The surface this binder covers is a patch of β-strands and neighbouring loops that takes in both ends of the target chain. The target is a ricin B lectin domain-containing protein from Lepista nuda, and the binder is a 63-residue minibinder. All structures and effects described here come from computation, and none was measured by experiment.

Target sequence: MSFTGNTLQNASSKLYTDVYGNFFEPGTKIVTYTLNEAPVGTMNQQWRIIPMMTGRNLFVIQSVSTGLYAVVDGTPDINKGIVTGLAPMEWEINTFSGPVSYNIVINVPNTDLFWDVTSSELFTQIILSKKADVPSQMWTPRPTLPSP

Starting binder: MITRVEIHREPDDPEDEYLVFVYDEDNRILYFAIMTLAEVRRFLRLVRRDNPDVVVEYFEDRR

In the starting model, the binder's third strand runs along target Asn6 and Pro141, its helix lies near target Phe3 and Leu145, and its loops gather around the target segment from Ser97 to Tyr102. Each candidate makes replacements in the binder and is compared with the baseline, the best design so far. Replacements are carried forward only when a candidate becomes the baseline.

The first candidate combines H8A and I34L, and predicted affinity falls sharply. In the baseline, His8 on the first strand only grazes target Tyr102. Ile34, on the third strand, rests against target Tyr102, Thr140 and Pro141, while its backbone hydrogen-bonds to Pro141 and Arg142. Leucine branches farther from the backbone and favors strands less, which might disturb this pairing. However, the candidate cannot be placed reliably on the target, so its contacts are unknown.

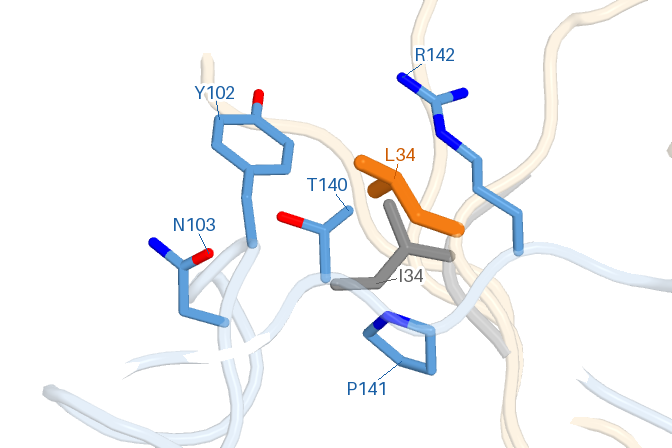
I34L near target Tyr102, Thr140, Pro141 and Arg142, with the old side chain gray, the new one orange and target residues blue. Here and below, any dashes link polar atoms that lie close in one sampled model; some don't hold up in repeat predictions, and the text doesn't count them.

With R9L and Y31I, predicted binding is greatly reduced. Arg9, on the first strand, has only a marginal contact with target Tyr102. Tyr31, on the third, lies along target Phe3 through Asn6 and hydrogen-bonds to Asn6 and the Gly5 backbone. Isoleucine has neither the ring nor the hydroxyl, a plausible cost, though again no dependable complex emerges.

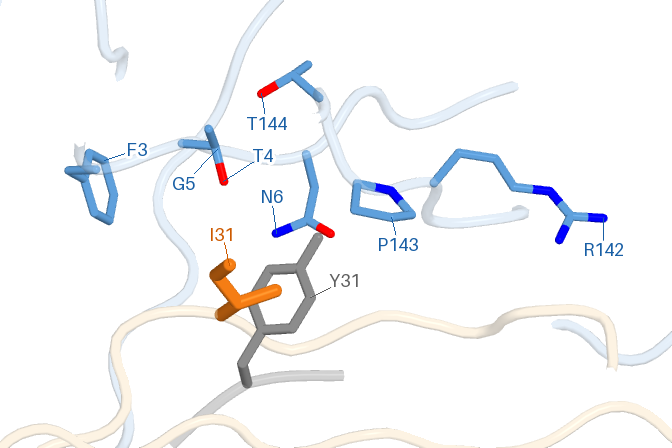
Y31I beside target Phe3, Thr4, Gly5 and Asn6.

Pairing L19I with R42E is predicted to diminish binding severely. Leu19, on the second strand, touches target Thr95 and Tyr102, and Arg42 on the helix just reaches target Leu145 and Pro146. One replacement reshapes a hydrophobic contact and the other reverses a charge, but without a trustworthy model their effects cannot be separated.

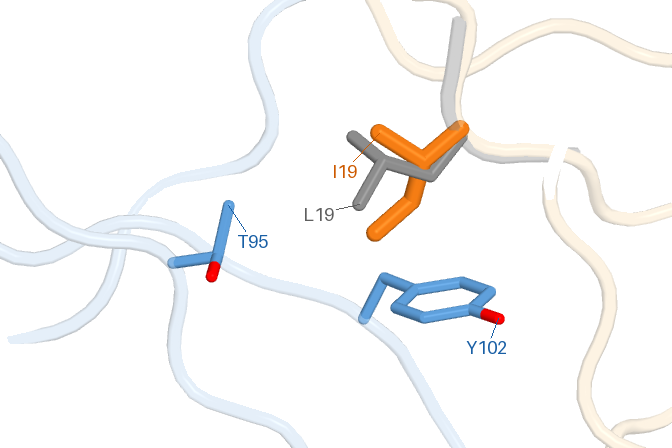
L19I near target Thr95 and Tyr102, with the candidate laid onto the earlier design's pose.

Next come E17D and L46K, and predicted affinity falls steeply. The binder's loop residue Glu17 lies against target Ser101 and Tyr102 and hydrogen-bonds to the latter's backbone. Aspartate keeps the charge but may be too short to do the same. Lysine puts a charge on the helix where Leu46 skims target Pro146. The candidate's position on the target is too uncertain to test either idea.

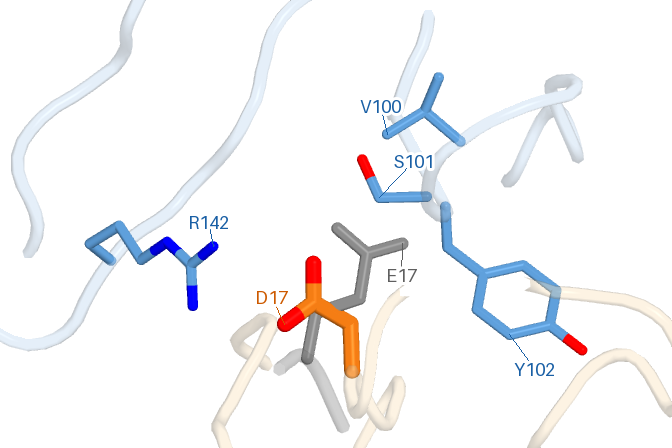
E17D near target Val100, Ser101, Tyr102 and Arg142.

F43A with R63I leaves predicted binding essentially unchanged. On the helix, Ala43 still touches target Phe3 but loses the contact Phe43 had with Leu145. At the binder's tail, Arg63 had hydrogen-bonded to the target backbone from Ser97 to Pro99. Ile63 instead meets target Tyr102 and bonds to Ser97 through its own backbone, while binder Arg62 picks up target Gly98. The tail seems able to rearrange at little cost. The starting design remains the baseline.

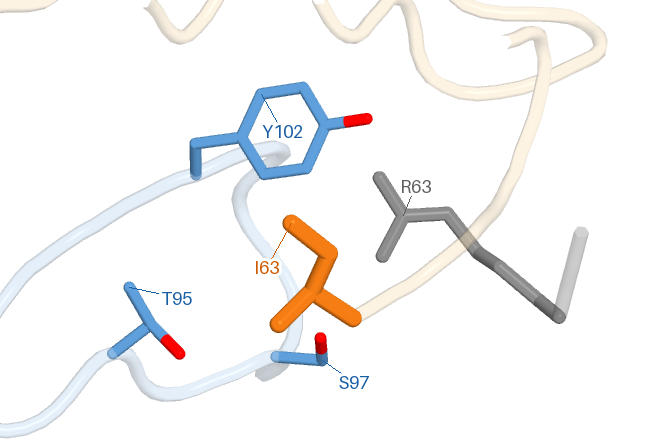
R63I near target Thr95, Ser97 and Tyr102, with the old binder laid onto the new pose.

The combination of E10N and I34V is predicted to boost binding. In its loop, Asn10 keeps the backbone hydrogen bond to target Tyr102 and adds a bond to the backbone of target Pro99, a partner well suited to a short amide. Val34 preserves the contacts with target Tyr102, Thr140 and Pro141 and the backbone pairing with Pro141, though the bond to Arg142 drops out. Valine branches at the β-carbon, like isoleucine and unlike leucine, which may suit this strand. Binder Glu17 also trades target Ser101 and Tyr102 for a salt bridge with Arg142. Neither replacement can be credited alone, and both enter the new baseline.

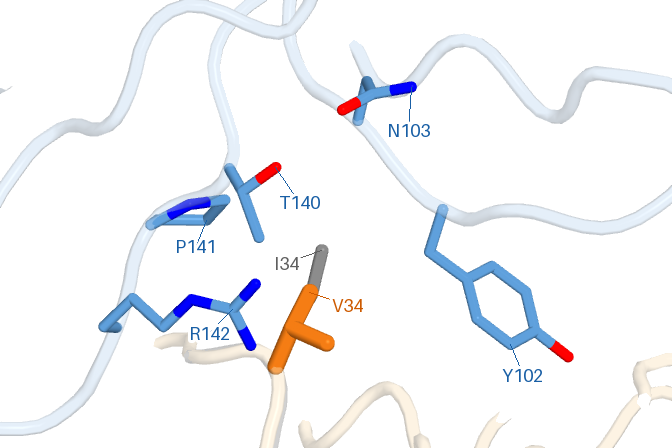
I34V beside target Tyr102, Thr140, Pro141 and Arg142.

Predicted affinity falls with R28Y and F32M. In a binder loop, Tyr28 keeps the contact Arg28 made with target Met53, adds a hydrogen bond to its backbone and reaches Arg56. On the third strand, however, Phe32 had nestled among target Ile49, Phe59, Ile93, Ile104 and Pro141, and Met32 retains only Phe59 and Ile93 of these. A slender, flexible chain probably fills this hydrophobic site less well than a ring.

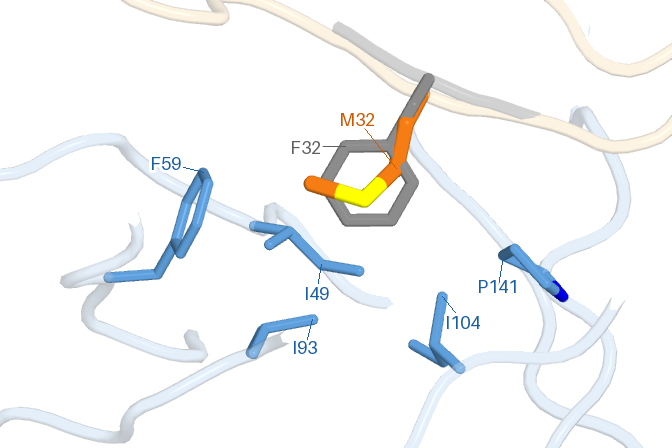
F32M among target Ile49, Phe59, Ile93, Ile104 and Pro141.

N27G and T36D make no appreciable difference to predicted binding. Both are loop positions without a lasting target contact before or after. The salt bridge from binder Glu17 to target Arg142 disappears, which suggests it contributes little.

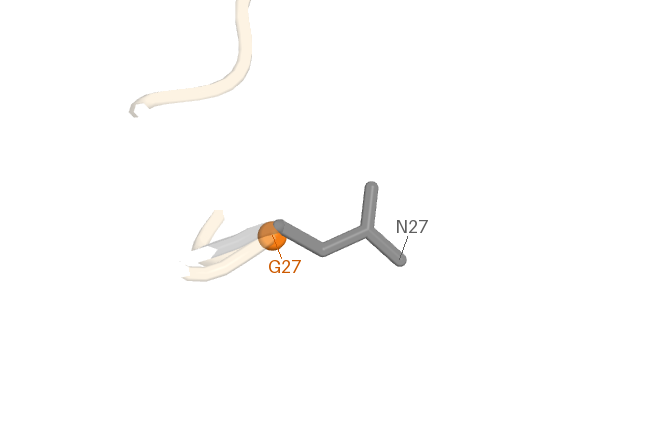
N27G, with no target residue close enough to be drawn.

For I2V with R28L, predicted affinity holds level. Near the start of the binder, Val2 touches target Phe3 where Ile2 touched Met1. Leu28 keeps target Met53 and adds Pro51, so arginine's charge appears dispensable there. The Glu17 salt bridge and the hydrogen bond from binder Tyr31 to target Asn6 are lost, and the baseline stays as it is.

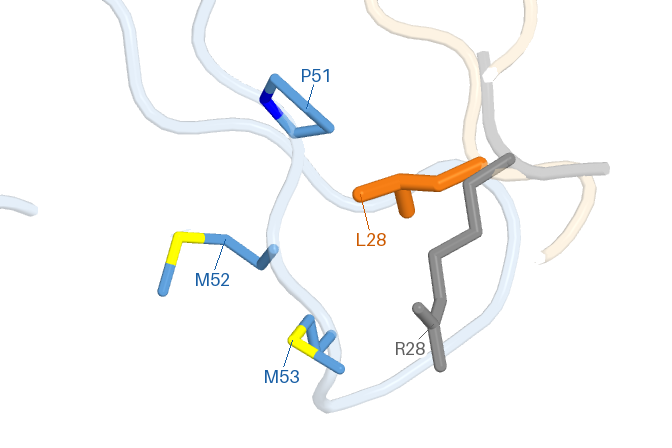
R28L beside target Pro51, Met52 and Met53.

When N10V joins P14N, predicted binding is reduced. Val10 leans on target Tyr102, but the hydrogen bonds Asn10 made to Pro99 and Tyr102 are gone. In the same loop, Pro14 had rested on target Val100, whereas Asn14 finds no stable partner. Losing proline may also loosen the loop, so either replacement could be responsible.

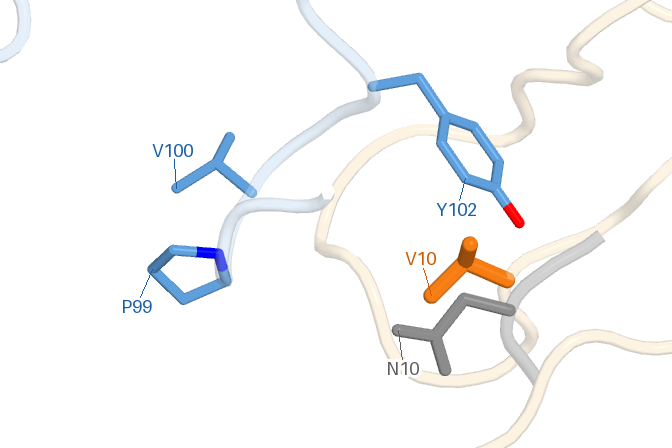
N10V near target Pro99, Val100 and Tyr102.

With the loop replacements D13Y and D16E, predicted affinity rises. Asp13 touched only target Val100, while Tyr13 stretches across Val100, Ser101 and Tyr102 and hydrogen-bonds to the Gly98 backbone. A broad ring with a polar tip suits a loop offering both nonpolar surface and exposed backbone. Elsewhere, binder Glu17 returns to the backbone of target Tyr102, and target Arg142 now engages binder Glu39 and the Val34 backbone. Position 16 stays clear of the target, making tyrosine the likelier contributor. Both replacements pass into the baseline.

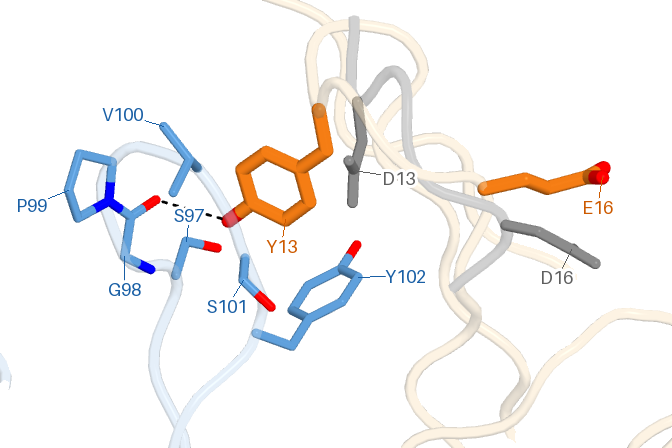
D13Y and D16E, with the target segment from Ser97 to Tyr102.

H8K together with D61E is predicted to diminish binding markedly. Lys8, like His8, hardly reaches target Tyr102. In the binder's tail, Asp61 had hydrogen-bonded to that tyrosine, but the longer Glu61 merely brushes it. The backbone bonds from binder Arg9 and Asn10 to Tyr102 vanish too, as does the Glu39 salt bridge, suggesting a wider disturbance around this target residue.

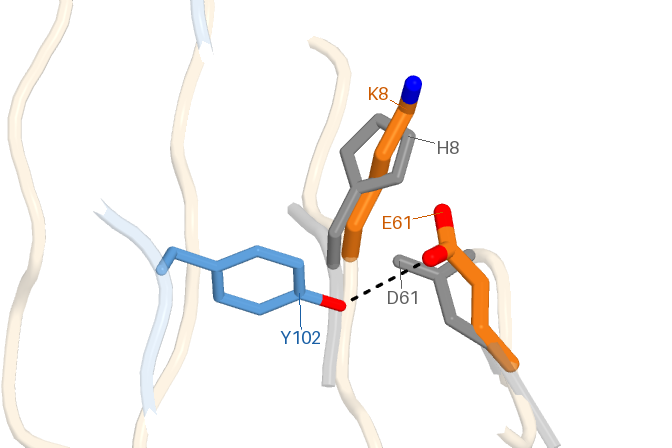
D61E and H8K near target Tyr102.

Combining Y13I with D61E, predicted affinity falls. Ile13 still covers target Val100, Ser101 and Tyr102, but has no hydroxyl to bond with Gly98. Here Glu61 does hydrogen-bond to target Tyr102, so glutamate is capable of that role. The milder loss hints that H8K contributed to the previous result, although the accompanying replacements cloud the comparison.

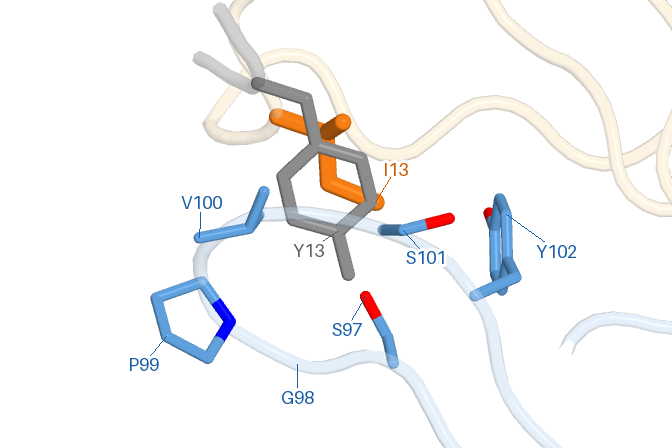
Y13I against the target segment from Ser97 to Tyr102.

Predicted binding is strongly reduced by E17R with F32L. In this baseline, Glu17 hydrogen-bonds to target Ser101 and the Tyr102 backbone. Arginine, longer and oppositely charged, only grazes them. Leu32 keeps its backbone bond to target Asn6 but loses all the hydrophobic contacts of Phe32. As with methionine, being nonpolar seems insufficient without the ring's size and shape.

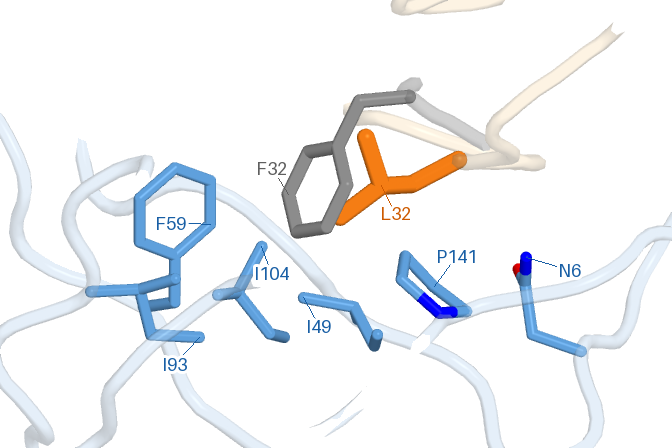
F32L with target Asn6, Ile49, Phe59, Ile93, Ile104 and Pro141.

R9F and F43L leave predicted affinity about where it was. Position 9 bonds to target Tyr102 through its backbone, which phenylalanine does as well as arginine. Leu43, like alanine earlier, keeps target Phe3 and gives up Leu145, so an aromatic side chain appears optional here. Neither replacement is kept.

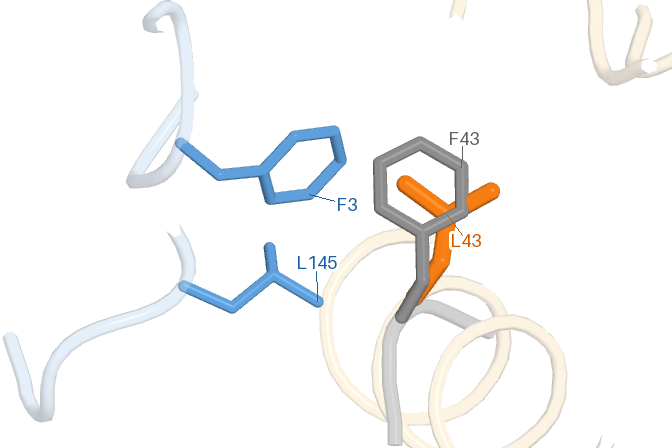
F43L near target Phe3 and Leu145.

Y13D paired with T36I is predicted to diminish binding. Back to aspartate, position 13 touches only target Val100 and loses the Gly98 bond. Binder Glu17 again gives up its bonds to target Ser101 and Tyr102 in favor of Arg142. Ile36 loses just a faint contact with Arg142. Since Glu16 is still present, this supports Tyr13 as the source of the earlier gain, without fully isolating it.

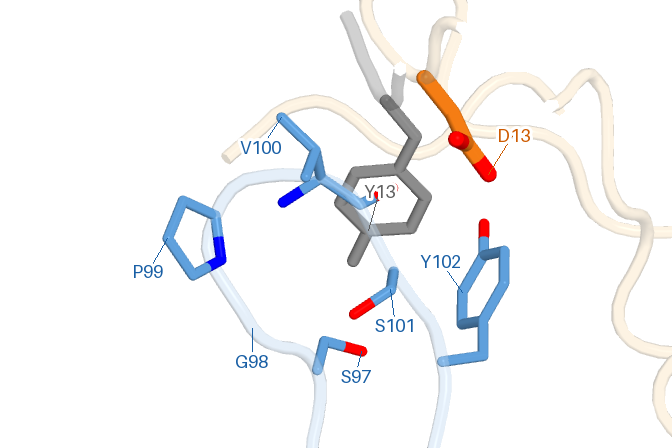
Y13D beside the target segment from Ser97 to Tyr102.

Under E17S and M35W, predicted affinity falls a long way. Ser17 still bonds to the backbone of target Tyr102 but loses the hydrogen bond to Ser101. On the third strand, Trp35 keeps the contact Met35 had with target Pro143 and adds Leu145. Meanwhile, binder Arg9 and Asn10 lose part of their hold on Tyr102. The bulky tryptophan may shift the binder, but these modest changes do not fully explain so large a loss.

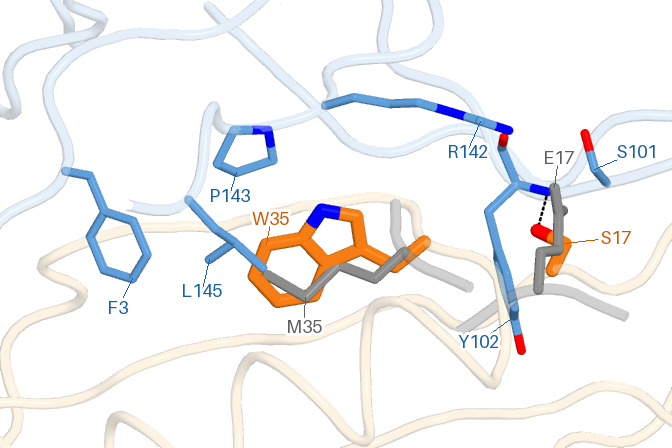
E17S and M35W with target Ser101, Tyr102, Pro143 and Leu145.

Predicted binding is unchanged with R9K and V47L. Lys9 maintains the backbone bond to target Tyr102. On the helix, Leu47 reaches target Met1 as well as Phe3, which Val47 already touched, while binder Tyr31 loses its bond to target Asn6. The extra hydrophobic contact brings no net gain, and the baseline stands.

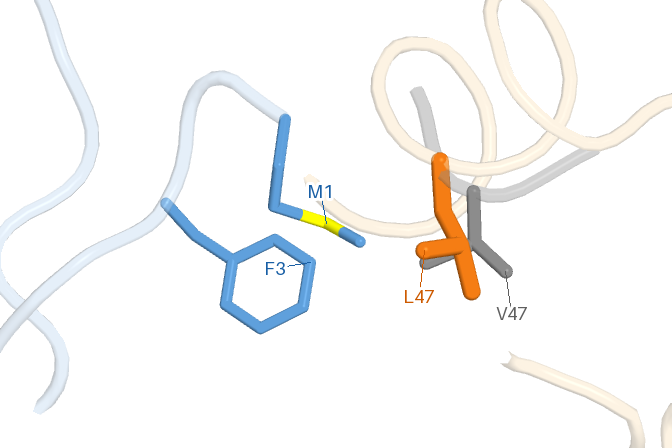
V47L near target Met1 and Phe3.

E17K with Y31H is predicted to diminish binding drastically. Lys17 stays in touch with target Tyr102 but loses Ser101. His31 scarcely reaches target Asn6, giving up the contact with Thr4 and the hydrogen bonds to Gly5 and Asn6. Histidine is aromatic and polar, but probably too short to stand in for tyrosine. Either replacement could account for the loss.

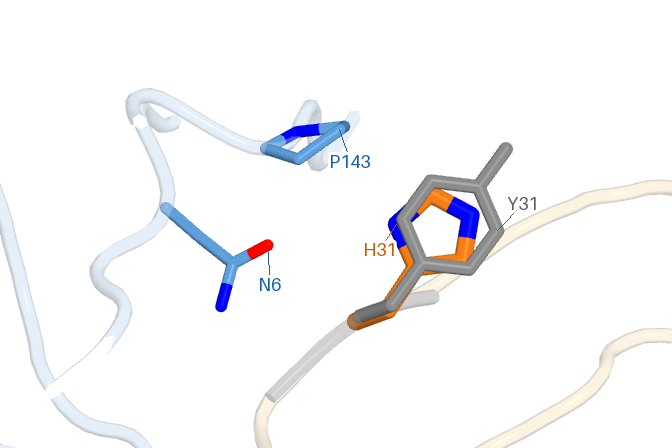
Y31H near target Asn6 and Pro143, with the old binder laid onto the new pose.

The best design overall carries E10N, D13Y, D16E and I34V. Its predicted binding is greatly improved over the start, and its interface is modelled with confidence.

Final binder: MITRVEIHRNPDYPEEEYLVFVYDEDNRILYFAVMTLAEVRRFLRLVRRDNPDVVVEYFEDRR

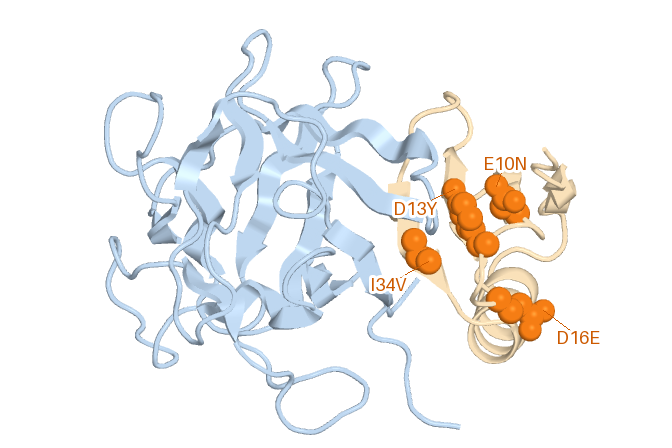
The whole final complex, with the target pale blue, the binder pale orange and the side chains that differ from the start as orange spheres.

For this target, the predictions favor a binder anchored by its third strand and by the loop beside target Tyr102. Because replacements came in pairs, each preference is an inference. On the strand, they favor tyrosine at binder position 31 for target Gly5 and Asn6, phenylalanine at 32 for the hydrophobic site around target Phe59 and Ile93, and a β-branched residue at 34 pairing with target Pro141. In the loop, they favor asparagine at 10, proline at 14, a tyrosine at 13 that both covers the target loop and bonds to its backbone, and glutamate at 17 facing target Ser101 and Tyr102.

Binder positions 9, 28, 43 and 63 appear more tolerant, and extra contacts at 28 or 47 bring no predicted benefit. The predictions argue against smaller or nonaromatic side chains at 31 and 32, and against shortening Glu17 or reversing its charge. They also counsel caution in enlarging Met35 or replacing His8, Leu19 or Asp61, since every candidate that did so has lower predicted affinity.